# A minibinder against a Nocardia HEAT repeat protein

The binder covered a largely helical surface of its target, a HEAT repeat protein from Nocardia, where nonpolar patches lay among charged side chains. The binder itself had 73 residues and three helices. All structures and binding outcomes here were computed, and none was measured experimentally.

Target sequence: MRIDDAAWQVILGAASVPGQPPTTPNEILRHFGVEDGKRLGLDLMESAAARRDPDDLEAAMIVASLFGIDADHVEIYLRLATENWHRAQESITFQLGLFGDPRAVDVLLRLCEWVPDHLAWDDNRALASKAVHALARIPGDDAERALLSVLSSEDPTVRAMARRQHDKRTRR

Starting design: MPPIEEVIYGFKKKAIEKYEKKHGVDLSDDDTLFTISNHFDPAIKLKLRQLVKDGNYDKAEEFLDEVIELILE

Predicted complex (target, then binder):
Amino acid sequence: MRIDDAAWQVILGAASVPGQPPTTPNEILRHFGVEDGKRLGLDLMESAAARRDPDDLEAAMIVASLFGIDADHVEIYLRLATENWHRAQESITFQLGLFGDPRAVDVLLRLCEWVPDHLAWDDNRALASKAVHALARIPGDDAERALLSVLSSEDPTVRAMARRQHDKRTRR
Amino acid sequence: MPPIEEVIYGFKKKAIEKYEKKHGVDLSDDDTLFTISNHFDPAIKLKLRQLVKDGNYDKAEEFLDEVIELILE
Repeated sequence: MRIDDAAWQVILGAASVPGQPPTTPNEILRHFGVEDGKRLGLDLMESAAARRDPDDLEAAMIVASLFGIDADHVEIYLRLATENWHRAQESITFQLGLFGDPRAVDVLLRLCEWVPDHLAWDDNRALASKAVHALARIPGDDAERALLSVLSSEDPTVRAMARRQHDKRTRR
Repeated sequence: MPPIEEVIYGFKKKAIEKYEKKHGVDLSDDDTLFTISNHFDPAIKLKLRQLVKDGNYDKAEEFLDEVIELILE
């Protein structure tokens, strides 16, 4: 399922911006001629990933955010999170933390250290920050052990992030 | 870095600097960085990218200033 120019404009209109009435979820369903928006988001992401289309992937993720995600979306995110061809790593990392699935622990560890090419400018390491926060939100011993292992990162910024989030996690 | 990605990078950096100046905070503070970077969700990024691709740099800066004002609340 491809995103043509008309579909692009409808999806882009869902952006939350001041002074603009947003595209409604029903307008998106009507445009695509479908009834299941969660499935639409999933299908759009799979099509973008199959074509390695970074722009379509970002648009597909807007649709997924509007209608919600489930375990099938998480599986796609886990596959895409460490791939360099797209620009959605921060958004995927944030969503993995919100969903809180322990299957994300190994991927999030990778994201604490990896700098995708398009984020090489970011001395503040926003992707690593999102990955550390996501680990801190995921329940269980695997996530805690992973967070502890980030304390040994060669990057002092990442070490400080991990220390702060581990301290918050253990304050209970 | 592609020219479009470089322009988007400049806008993100400007937002971070404005927030740091207004609140007197160090952006190495992890919670502040996390909060600011969450306001640049996929929809905001796509809007900025479209404006830059169309050559509407004045509108892109205006849009970013509106997003920054939301972050500063």

Each round edited the best design so far and was judged against it.

## The centre of the interface and its edges

In round 1, Phe34Met left computed binding about level. On binder helix 2, phenylalanine had rested against target Phe94, Lys130 and His133, and methionine reached the same residues. A flexible nonpolar chain apparently could replace the ring here, but the edit was not kept.

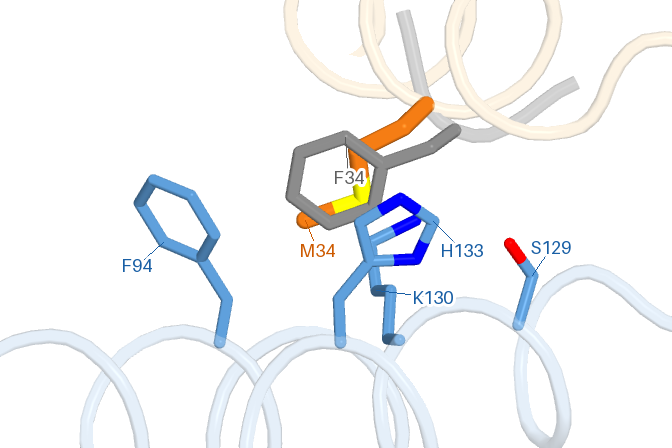
Phe34Met is shown with the old side chain in gray, the new one in orange, and target Phe94, Ser129, Lys130 and His133 in blue. Throughout, dashed lines are the polar contacts of just the one model drawn; the text goes by what most predictions agree on, which may be fewer bonds.

Round 2 tried Glu5Asp, which made no appreciable difference to computed binding and was set aside. The glutamate on binder helix 1 had formed a salt bridge with target Arg87, whereas the shorter aspartate hardly reached it. That bridge therefore seemed dispensable.

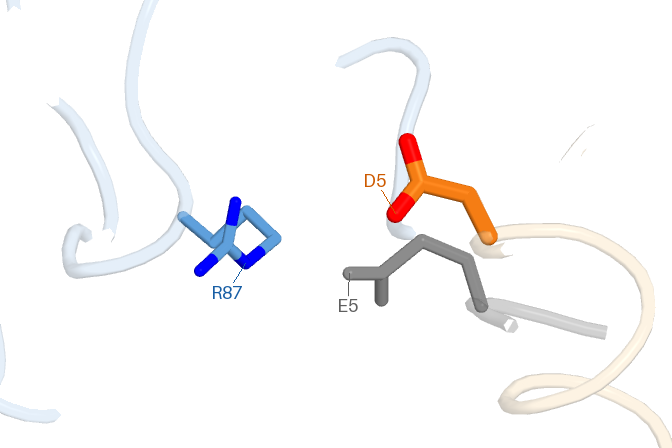
Glu5Asp is shown beside target Arg87.

Round 3 combined Phe34Asp with Phe63Leu, and the design was about as likely to bind, by the model. Of the target partners of Phe34, aspartate retained only His133, while leucine on helix 3 lost the contact with target Val17. The binder shifted, and helix 1 gained contacts with target Trp121 and Asn124, perhaps offsetting the losses. Neither edit was retained.

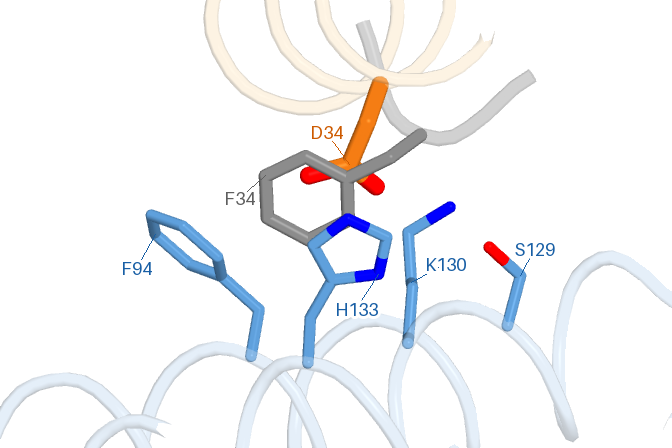
Phe34Asp appears with target Phe94, Ser129, Lys130 and His133.

## Helix 2 and its neighbours

With Leu27Trp and Arg49Gln in round 4, computed binding went down, and the starting design stayed. Binder Leu27, in a loop, had only grazed target Asn124, while Arg49 on helix 2 had paired with target Glu58, close to the like-charged Arg87. The variant could not be placed reliably. Either the removed charge or the added bulk could have been responsible.

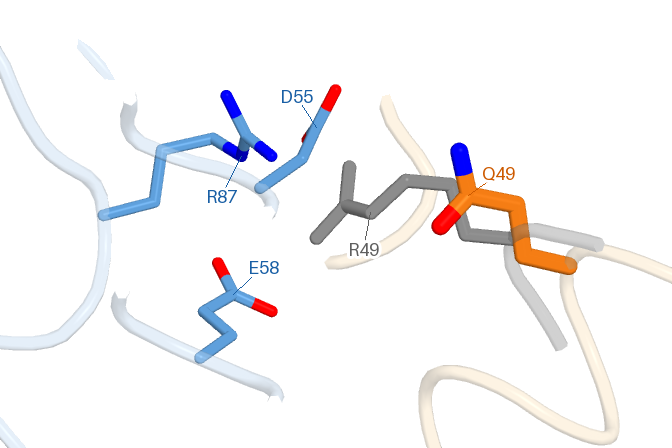
Arg49Gln is drawn with target Asp55, Glu58 and Arg87.

In round 5, Pro42Ser raised computed binding greatly and was carried forward. Proline had lain against target Ser91, whereas serine made no lasting target contact. However, binder Asp41 gained a hydrogen bond to the backbone of target Ser91, and binder Asp29 a salt bridge to target Arg164, although some packing by binder Ala43 and Leu46 was lost. Proline lacks the amide hydrogen that a regular helix uses, so its removal may have let helix 2 settle more favorably.

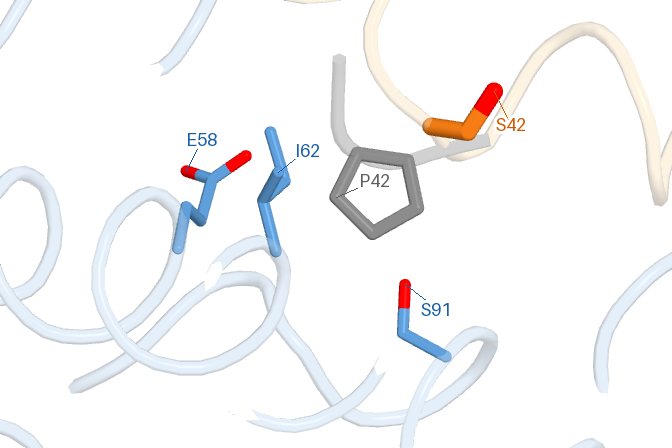
Pro42Ser is shown near target Glu58, Ile62 and Ser91.

Round 6 introduced Tyr9Lys, which made the design far less likely to bind, by the model, and was discarded. The tyrosine on helix 1 had touched target Trp121 and Asp122, but lysine kept only Trp121. Binder Asp29 and Asp31 also lost salt bridges to target Arg164, suggesting that the ring helped position the binder more broadly.

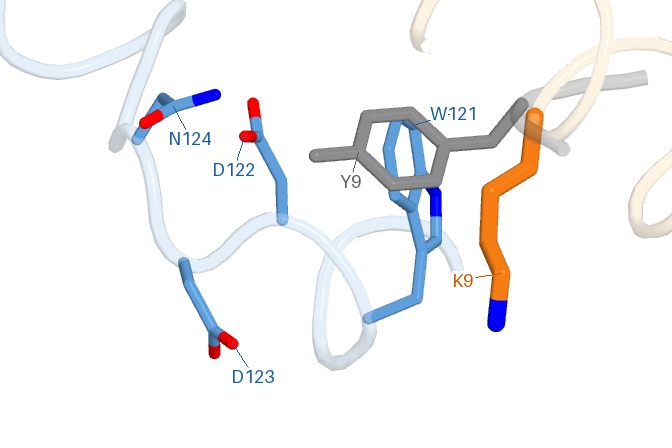
Tyr9Lys appears beside target Trp121, Asp122, Asp123 and Asn124.

Ser28Gln, in round 7, lowered computed binding and was not kept. Neither side chain at this loop position held a steady target contact, so local contacts did not explain the result. Elsewhere, binder Ser37 and Asp41 lost hydrogen bonds to target Lys130 and Ser91, respectively, while new salt bridges formed to target Glu90 and Asp55.

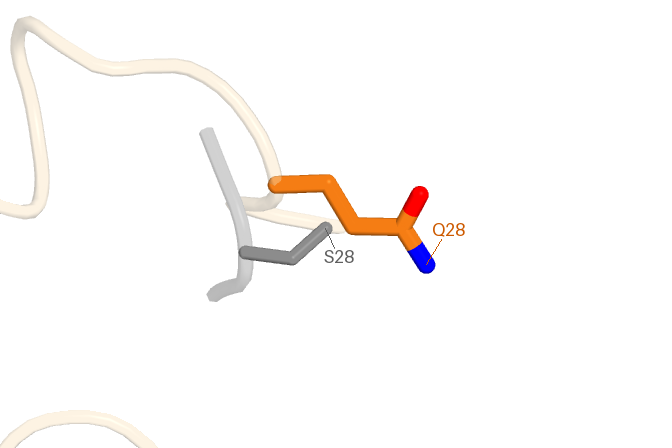
Ser28Gln is shown with no target residue near enough to draw.

Round 8 paired Asp30Ser with Asp41Gln, and computed binding fell. At binder position 30, contacts with target Ser129 and Met161 gave way to a hydrogen bond with target Arg164. Binder Gln41 still hydrogen-bonded to target Ser91, but lacked the aspartate's backbone-mediated bonds there and its salt bridge to target Lys130. Losing that bridge may have outweighed relief from repulsion by target Glu90, though the edits were not tested separately. Both were dropped.

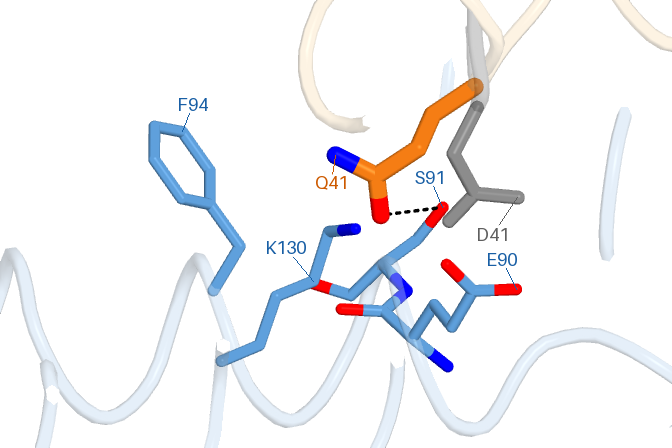
Asp41Gln is drawn among target Glu90, Ser91, Phe94 and Lys130.

After Asn38Asp in round 9, the design was more likely to bind, by the model, and became the best design so far. This helix 2 residue stayed against target Phe94 and added a hydrogen bond to target Ser91, plausibly because a carboxylate is a good acceptor. The binder also shifted, gaining a backbone hydrogen bond to target Lys168 and losing a bond to target Ser129, so the benefit may not have been purely local.

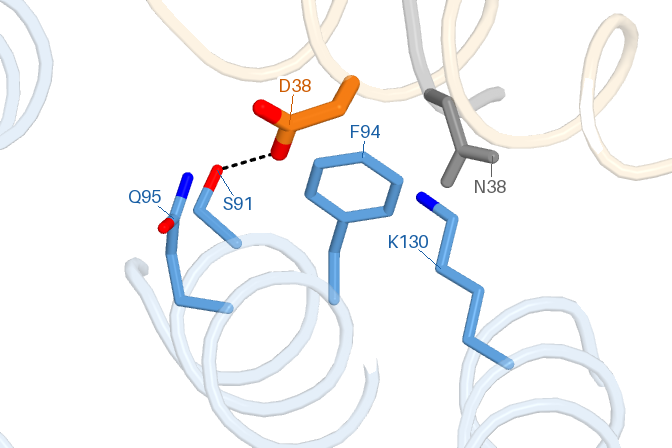
Asn38Asp is shown with target Ser91, Phe94, Gln95 and Lys130.

Round 10 brought Ala43Gly and Asp54Lys, and computed binding dropped sharply, so neither was kept. Binder Ala43 had brushed target Leu12, Ala15, Val17 and Ile62, while glycine formed a backbone-to-backbone hydrogen bond with target Ser16 in a shifted pose. Binder position 54 had no stable target contact in either form. Glycine may have loosened helix 2, but an effect of the charge reversal could not be excluded.

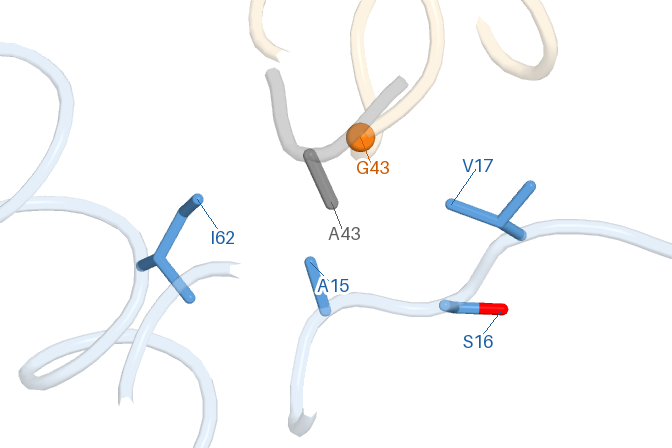
Ala43Gly appears with target Ala15, Ser16, Val17 and Ile62.

## Helix 1 and the following loop

Round 11 combined Glu5Asp and Ser28Gln, and computed binding went up, so both were carried forward. Binder Asp5 gave up the salt bridge to target Arg87 but stayed against target Trp121, which binder Met1 and Pro2 now touched in place of Glu6 and Tyr9. Binder position 28 traded a glancing contact with target Lys168 for one with Arg164, and binder Asp29 gained a backbone hydrogen bond to target Gln165. On earlier designs, the first edit had been neutral and the second unfavorable. Their value thus seemed to depend on each other or on the edits adopted since.

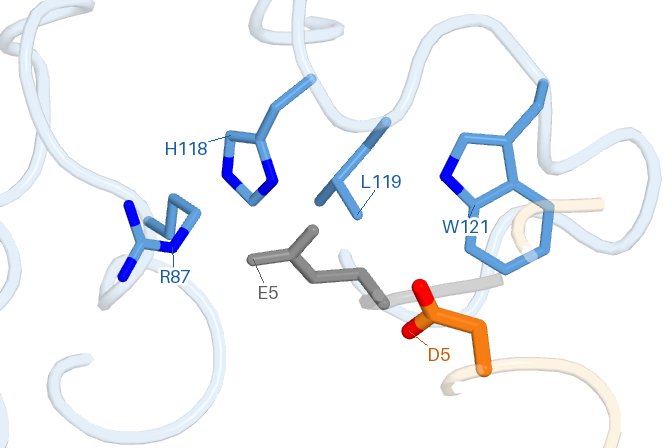
Glu5Asp is drawn with target Arg87, His118, Leu119 and Trp121.

## The contact faces of helices 2 and 1

In round 12, Ser42Thr with Leu46Asp left the design much less likely to bind, by the model, and both were rejected. Binder Ser42 had scarcely met target Ser91, whereas binder Leu46 had nestled against target Trp8, Leu12 and Glu58. No dependable pose emerged for the variant. A carboxylate facing nonpolar residues and a glutamate was a plausible cause, although threonine, which suits helices poorly, may have contributed.

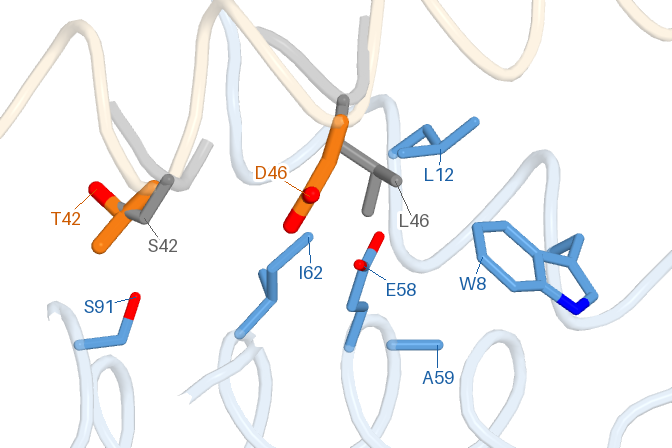
Leu46Asp and Ser42Thr are shown with target Trp8, Leu12, Glu58, Ala59, Ile62 and Ser91.

Round 13 tested Phe34Met with Lys45Arg, and computed binding went down steeply. Methionine kept target Phe94, Lys130 and His133 but lost Ser129. Arginine just reached target Glu58, where lysine had lacked a steady partner, and binder Gln50 came away from target Leu12. These modest changes did not account for so large a fall. Since Phe34Met had been neutral in round 1, the arginine or the altered background may have mattered. Neither edit was kept.

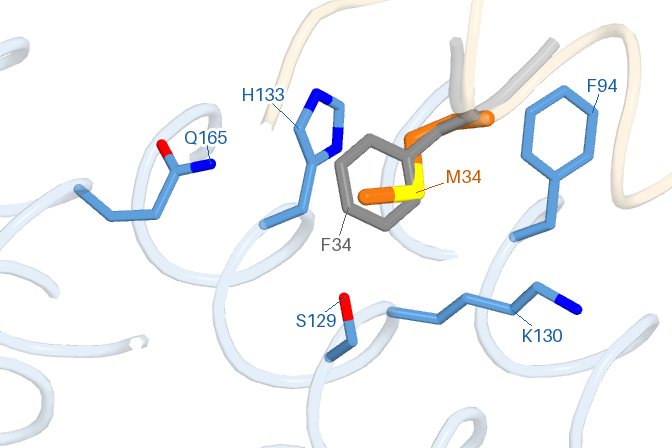
Phe34Met appears among target Phe94, Ser129, Lys130, His133 and Gln165.

Lys47Tyr, in round 14, caused a large fall in computed binding and was discarded. The lysine on helix 2 had lightly touched target Leu12, and tyrosine added only a faint contact with target Val17. The binder moved, losing the contacts of its Met1 and Pro2 with target Trp121 and of its Asp29 with target Gln165. The bulky ring, or the lost charge, may have favored a poorer placement.

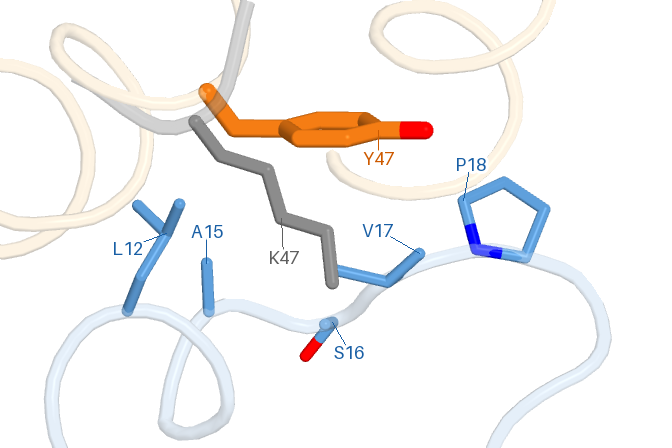
Lys47Tyr is shown near target Leu12, Ala15, Ser16, Val17 and Pro18.

Round 15 returned to Tyr9Lys, and by the model the design was again far less likely to bind. Tyrosine by then only skimmed target Asn124, yet the lysine variant could not be positioned with confidence and was not kept. Direct contacts explained little, so the ring may instead have supported the binder's own fold.

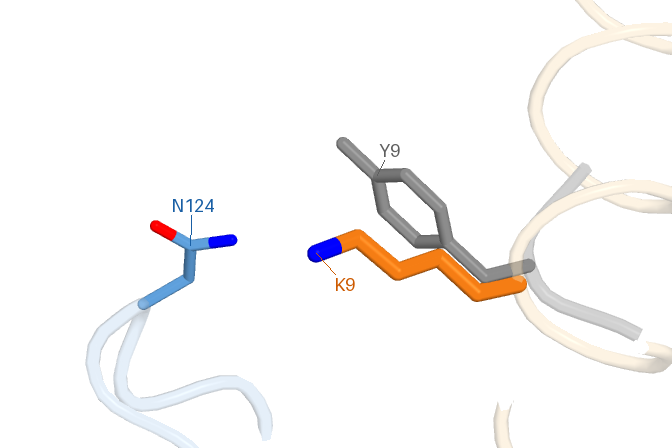
Tyr9Lys is laid onto the earlier design's pose, beside target Asn124.

## The whole interface

The best design overall came from round 11 and carried Glu5Asp, Ser28Gln, Asn38Asp and Pro42Ser. Its computed binding was far above that of the start, and its interface was predicted with confidence.

Final design: MPPIDEVIYGFKKKAIEKYEKKHGVDLQDDDTLFTISDHFDSAIKLKLRQLVKDGNYDKAEEFLDEVIELILE

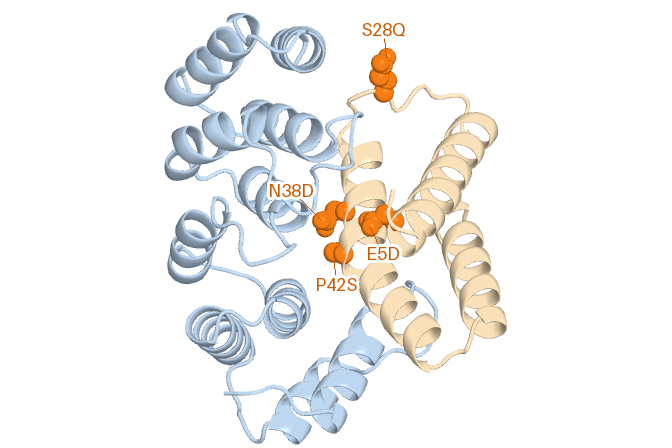
The final complex is shown with the target in pale blue, the binder in pale orange, and side chains that differ from the start as orange spheres.

The predictions favored an interface carried by helix 2 and the loop before it, with acidic side chains facing the target's basic and polar ones. Binder Asp29, Asp31 and Asp41 paired with target Arg164, Arg172 and Lys130, respectively, and binder Asp38 hydrogen-bonded to target Ser91. Nonpolar contacts placed binder Phe34 on target Phe94, binder Leu46 on target Trp8 and Leu12, and the binder's amino terminus on target Trp121, although position 34 tolerated substitution early on.

Single edits most clearly supported serine over proline at binder position 42, aspartate over asparagine at 38, tyrosine over lysine at 9, and lysine over tyrosine at 47. With less certainty, because the edits came in pairs, the predictions argued against an acid at 46, glycine at 43, arginine at 45, and removal of the charge at 41 or 49.